A tryptophan sits on a beta strand of this DUF3887 domain-containing protein from Alphaproteobacteria, next to a largely hydrophobic groove lined by helices. A nanobody aimed at that site was put through trials of mutations, each made on the best design so far, the parent. Nothing was measured in a lab: the structures and the outcomes were all computed.

The target: MENNFGKLGANQIEALQKAQPIVDAILKAQDDGDYDTFCSYFEGALKQNITKDDFHKNQQNIENSMGKVIKTHFVTSLKRAGLVGLVYKCKFSKSDDDFMVTITFNDNSDPLMATGIWIS

The starting nanobody: EVQLVESGGGLVQPGGSLRLSCAASGFTFSDYWMSWVRQAPGKGLEWIGRIKDEEFINYNPSLKSLVTISRDNSKNTLYLQMNSLRAEDTATYYCARDRSILAYSADGGILFLDYWGQGTTVTVSS

Residues are numbered sequentially along each chain, not by an antibody scheme. At the start, the nanobody's CDR3 loop lay along the strand, with I101, L102 and Y104 making backbone hydrogen bonds to target I119 and I117. Binder A103, S105, L111 and F112 gathered around the tryptophan, W118, while F56 in CDR2 rested on target N61.

Trial 1 made I101P + A106V + L111I in CDR3. I101 had lain against target I62, M66, F99, I119 and S120, the A106 backbone had bonded to target N49, and L111 had touched W118. Predicted binding was reduced, and the variant could not be placed reliably. Proline lacks the backbone NH used in strand pairing, a plausible cause, though the mutations were not separated.

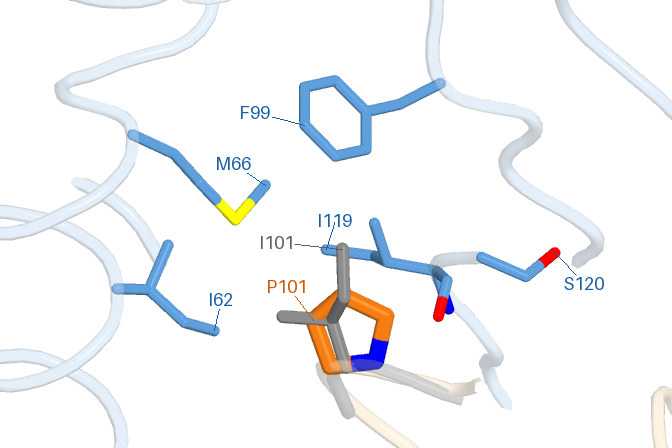
I101P, with the old side chain in gray, the new one in orange, and target I62, M66, F99, I119 and S120 in blue. Here and below, any dashes link polar atoms that lie close in one sampled model; only those that persist from model to model count as bonds in the text.

Trial 2 tried L102I + Y104W. L102 had contacted target Q30, N58, I62 and I119, while Y104 sat in a pocket of target F38, L46, I50, F55 and I117 and hydrogen-bonded to target N58. The pair scored below the parent, with no dependable binding arrangement. Tryptophan may have been too bulky for the pocket, or isoleucine's branch too close to the backbone.

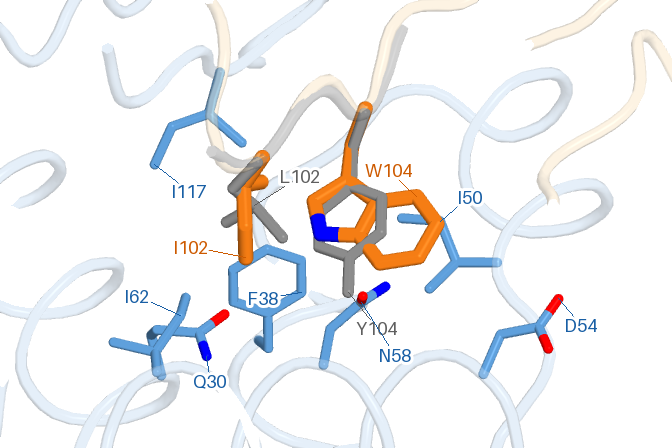
L102I + Y104W among target Q30, F38, I50, N58, I62 and I117.

Trial 3 combined N58F + I101H + L102M. The binder's N58, in CDR2, had only grazed target D54 and N58, while I101 and L102 both lay against target I62 and I119. Predicted binding improved, and this design became the parent. F58 rested on target D54, K57 and N58, M102 added target I117, and H101 gave up I62 but kept its backbone bond to I119. Binder K52 also gained a hydrogen bond to target N61. A ring covering the helix and a flexible methionine in the groove could both have helped, but the credit belongs to the set.

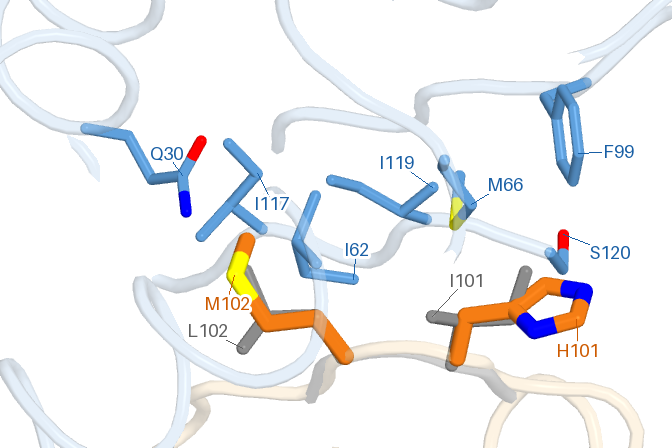
I101H + L102M beside target Q30, I62, M66, F99, I117 and I119.

In trial 4, A103Y + F112V changed two CDR3 neighbors of target W118, of which F112 also reached target M100 and S120. The variant ranked lower. Y103 still touched W118, but V112 made no consistent contact, suggesting that valine was too short to stand in for the ring.

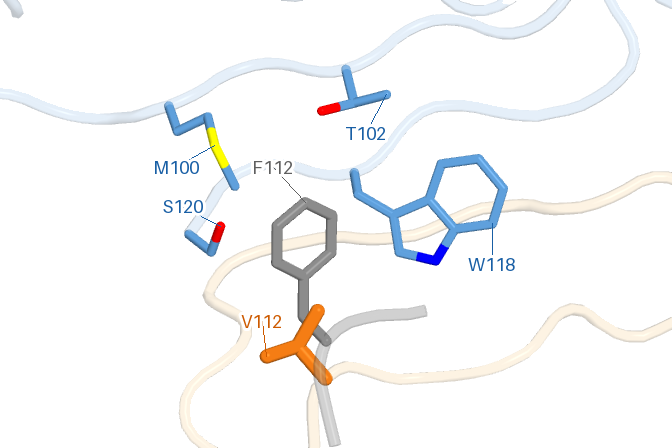
F112V near target M100, T102, W118 and S120.

Trial 5 was M102W + Y104M + A106Y. M102 had spanned the groove from target I62 to I117, Y104 had filled its pocket, and A106 had only brushed target L46, N49 and T115. Predicted binding was greatly reduced, and no trustworthy complex emerged. Methionine cannot reproduce tyrosine's ring or hydroxyl, and the two new aromatics may have crowded the loop.

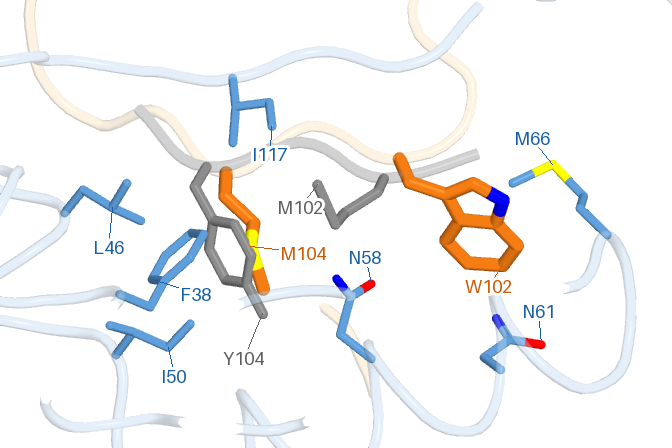
M102W + Y104M with target F38, L46, I50, N58, M66 and I117.

Trial 6 introduced H101F + G108I in CDR3. H101 had touched target M66, F99, I119 and S120, and the G108 backbone had hydrogen-bonded to target W118. The change was expected to reduce affinity. F101 kept the same partners, while I108 leaned on W118 without the hydrogen bond, and binder K52 lost its bond to target N61. The added hydrophobic surface apparently did not make up for those polar contacts.

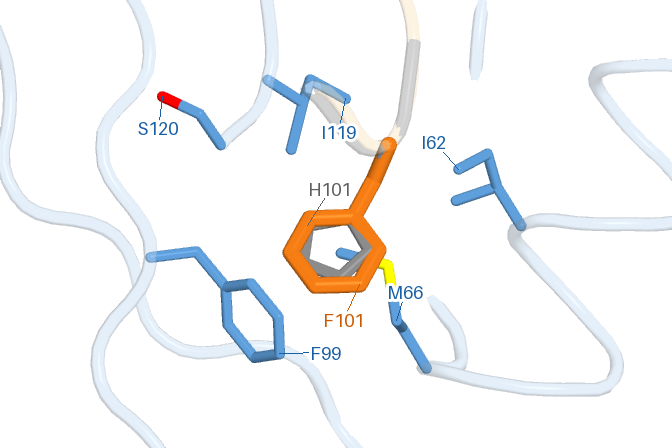
H101F facing target I62, M66, F99, I119 and S120.

Trial 7, F58N + H101G, replaced the ring on target D54, K57 and N58 and the histidine beside target M66 and F99. It scored far below the parent, and its placement was uncertain. Removing both rings probably cost packing in both loops, and glycine may also have loosened the paired backbone.

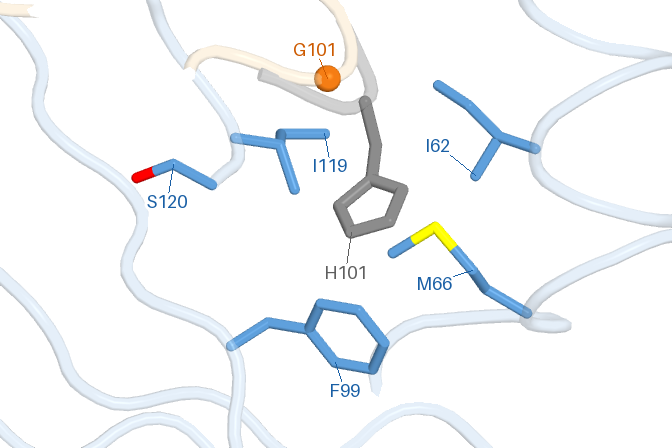
H101G next to target I62, M66, F99, I119 and S120.

Trial 8 made F58N + L111E, altering the same helix contact along with the leucine on target W118. This was predicted to diminish binding. E111 formed a salt bridge with target R80, but the binder's N58 had no lasting contact, and the bond from binder K52 to target N61 disappeared. The losses in CDR2 likely outweighed anything the charge pair offered.

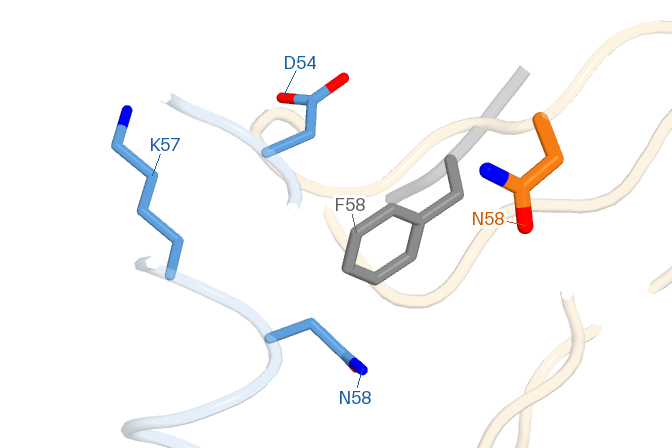
Binder F58N opposite target D54, K57 and N58.

Trial 9 tested H101I + M102I + L111E. H101 had sat by target M66 and F99, M102 had reached target Q30, N58, I62, I117 and I119, and L111 had met W118. The design ranked lower than the parent. I101 kept histidine's contacts, but I102 held only I62 and I119, and E111 touched W118 without a salt bridge. Binder S105 gained a backbone bond to target N49, while binder K52 lost its bond. Isoleucine's shorter reach at 102 was a plausible cause, consistent with trial 2.

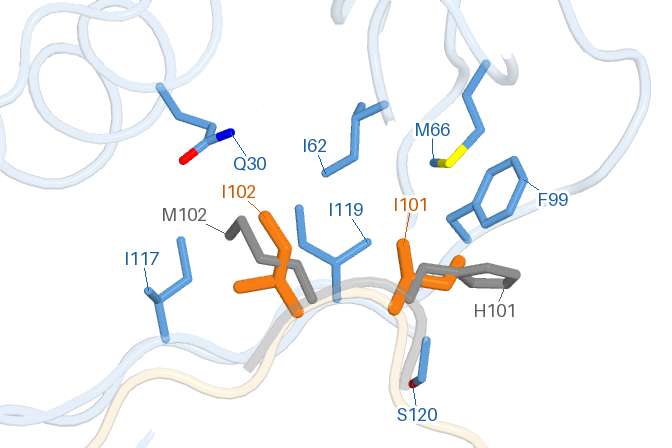
H101I + M102I among target Q30, I62, M66, F99, I117 and I119.

In trial 10, G108W + L111Y replaced the glycine bonded to target W118 and the leucine resting against it. Predicted binding was reduced. W108 kept the backbone bond and spread over target R80, L83, T104 and W118, whereas Y111 only skimmed target L78 and W118. The two large rings may have competed for space.

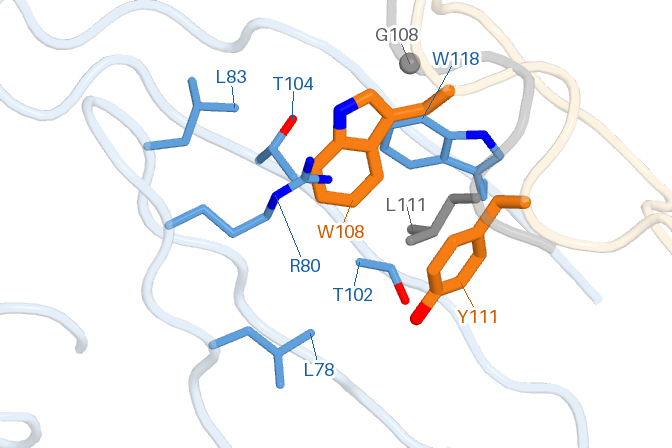
G108W + L111Y around target L78, R80, L83, T104 and W118.

Trial 11 brought F58I + G109D. F58 had covered target D54, K57 and N58, and G109 in CDR3 had made glancing contact with target W118. The variant ranked far lower and gave no reliable structure of the complex. Isoleucine may have been a poor substitute for a flat ring, or the loop may have needed glycine's flexibility.

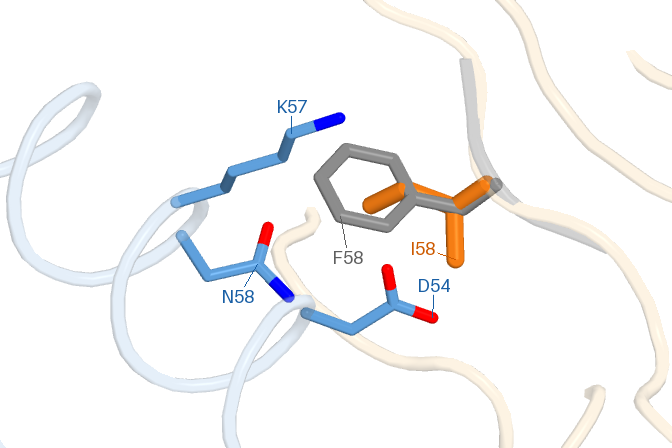
F58I, laid onto the parent's pose, with target D54, K57 and N58.

Trial 12 made S100A + L111E in CDR3. S100 had lightly touched target W118, I119 and S120, and L111 had lain against W118. The pair was predicted to boost binding and became the new parent. E111 now both contacted W118 and formed the salt bridge to target R80, while A100 stayed at the fringe. Glutamate plausibly suited a spot between a ring and a positive charge, with F58 and M102 intact this time, though its effect could not be separated from that of S100A.

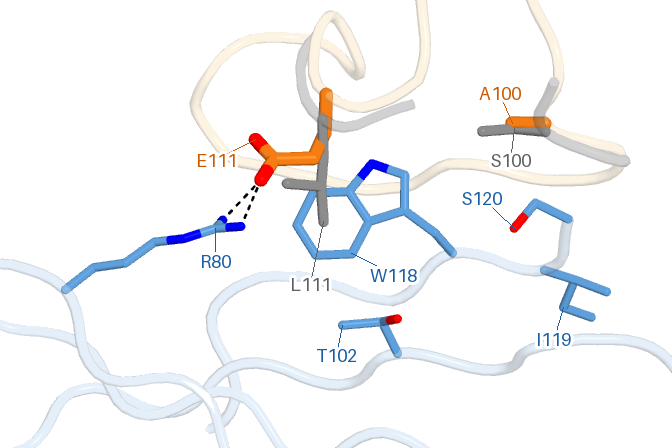
S100A + L111E with target R80, T102, W118, I119 and S120.

Trial 13 tried F58L + A100P + G109F. F58 had rested on the target helix, A100 had grazed target I119 and S120, and G109 had brushed W118. It scored far below the parent, leaving no credible pose to inspect. Losing the ring at 58 and the glycine at 109 echoed trial 11, and proline may have added strain.

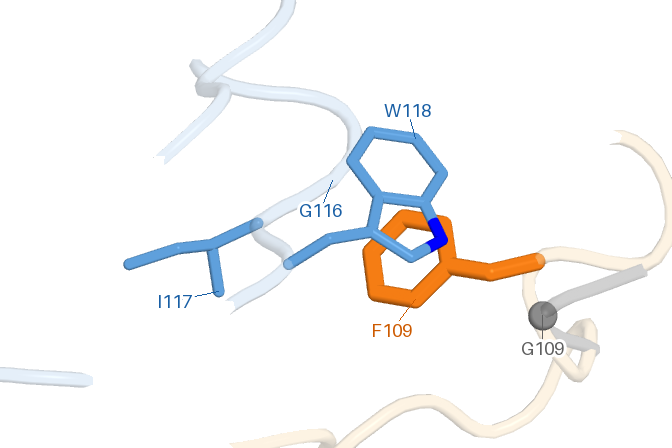
G109F, overlaid on the parent's pose, near target G116, I117 and W118.

Trial 14 was E111P + F112N. E111 had engaged target R80 and W118, and F112 had covered target M100, W118 and S120. Predicted binding fell sharply. P111 lost the salt bridge and scarcely reached W118, N112 offered only a hydrogen bond to S120, and binder I57 lost a backbone bond to target K57. Binder Y104 gained contact with target F55, and S105 and A106 bonded to target N49, but this seemingly could not repay the losses around the tryptophan.

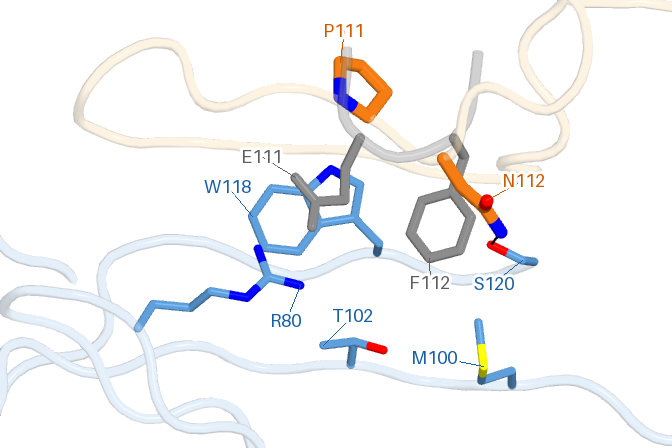
E111P + F112N beside target R80, M100, W118 and S120.

Trial 15, M102N + Y104T, changed the methionine between target I62 and I117 and the tyrosine against target F38, I50, N58 and I117. It was expected to reduce affinity greatly, and the nanobody had no well-defined position. Short polar side chains probably left the hydrophobic groove underfilled.

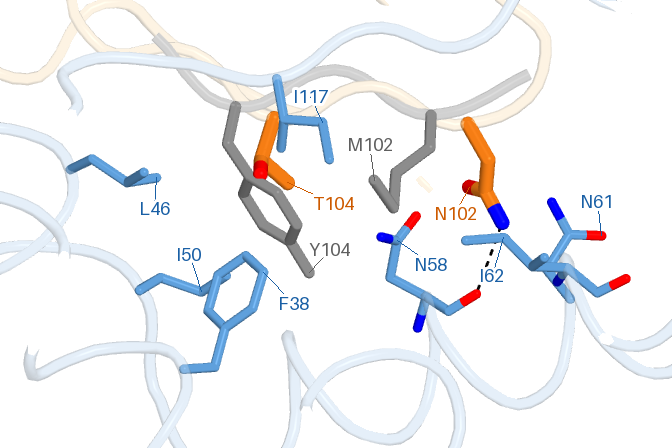
M102N + Y104T among target F38, L46, I50, N58, I62 and I117.

Trial 16 introduced F56Y + A103M, where F56 had touched target N61 and A103 had touched target W118. It scored above the parent and took its place. Both new residues kept the same partners, and binder Y104 regained contact with target F55. Methionine may have covered more of the tryptophan, and tyrosine's hydroxyl may have suited the polar helix face, but the contacts did not settle the cause.

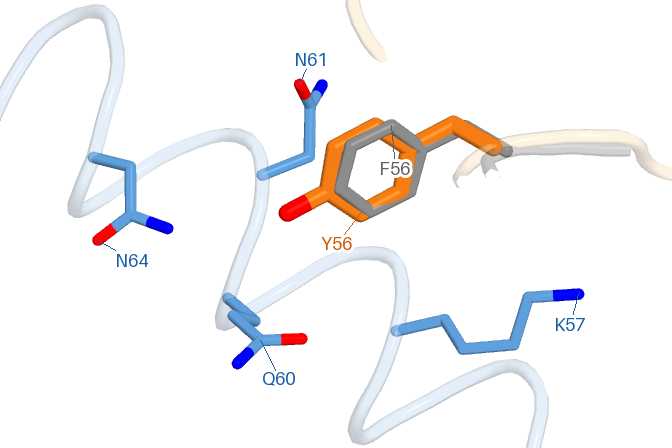
F56Y alongside target K57, Q60, N61 and N64.

Trial 17 combined A100K + Y104N. A100 had been at the edge of target I119 and S120, while Y104 contacted target F38, I50, F55, N58 and I117. The result ranked far lower. N104 kept the hydrogen bonds to target N58 and I117 and touched F38, L46 and I50, but no longer packed against F55 or I117. K100 settled against W118 as binder E111 lost that contact, and the H101 backbone bonded to target N61. Hydrogen bonds alone seemed unable to replace tyrosine's bulk, although the lysine may have shared the blame.

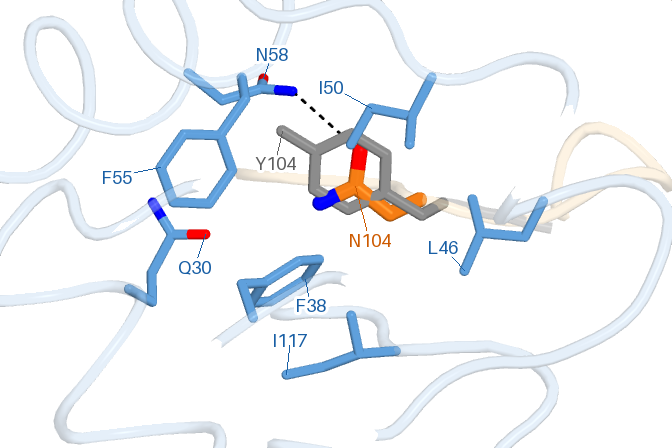
Y104N surrounded by target F38, L46, I50, F55, N58 and I117.

Trial 18 made F58Y + S105T. F58 had lain across target D54, K57 and N58, and S105 in CDR3 had touched target W118. Predicted binding was strongly reduced. T105 still met W118, but Y58 kept only D54, and the hydrogen bonds from binder K52 and I57 to target N61 and K57 were lost. The added hydroxyl may have shifted CDR2 on the helix, though an effect of threonine could not be excluded.

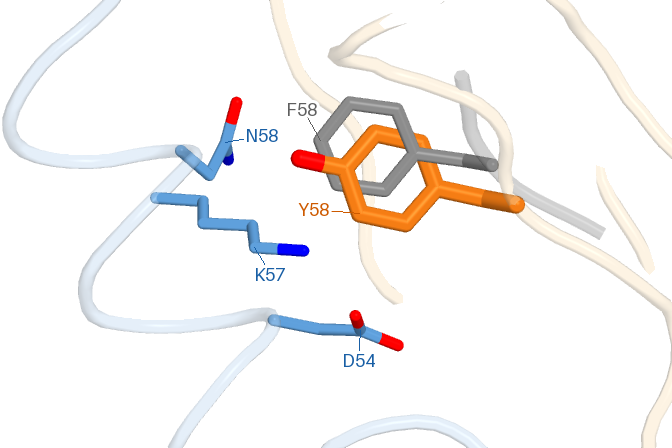
F58Y against target D54, K57 and N58.

The best design overall came from trial 16: EVQLVESGGGLVQPGGSLRLSCAASGFTFSDYWMSWVRQAPGKGLEWIGRIKDEEYIFYNPSLKSLVTISRDNSKNTLYLQMNSLRAEDTATYYCARDRAHMMYSADGGIEFLDYWGQGTTVTVSS

It carried F56Y + N58F + S100A + I101H + L102M + A103M + L111E and ranked far above the start, with moderate confidence in its predicted interface. In that model E111 still touched target W118, but the salt bridge to R80 was not evident, so that pairing remained tentative.

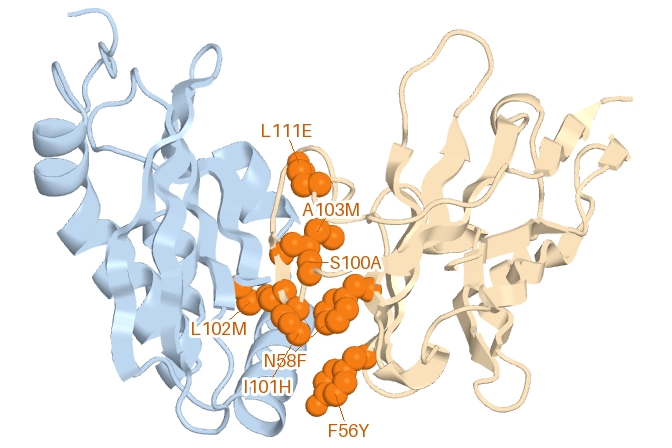
The final complex, with the target in pale blue, the binder in pale orange, and side chains that differ from the start as orange spheres.

Against this target, the predictions favored a CDR3 that paired its backbone with target I117 and I119 and filled the adjacent groove. That meant histidine at binder position 101, a long, unbranched methionine at 102, and a tyrosine at 104 supplying both pocket packing and a hydrogen bond to target N58. Around target W118, they favored phenylalanine at binder position 112, with methionine at 103 and glutamate at 111 each arriving as half of a higher-ranked pair. On the helix, they favored phenylalanine at binder position 58, accompanied by tyrosine at 56 and hydrogen bonds from K52 and I57.

Because mutations always came in groups, the things to avoid are patterns and not isolated effects. Designs ranked lower whenever they replaced binder Y104 or F58, shrank F112, put a beta-branched, very bulky or short polar residue at 102, introduced proline into CDR3, or gave side chains to the glycines at 108 and 109.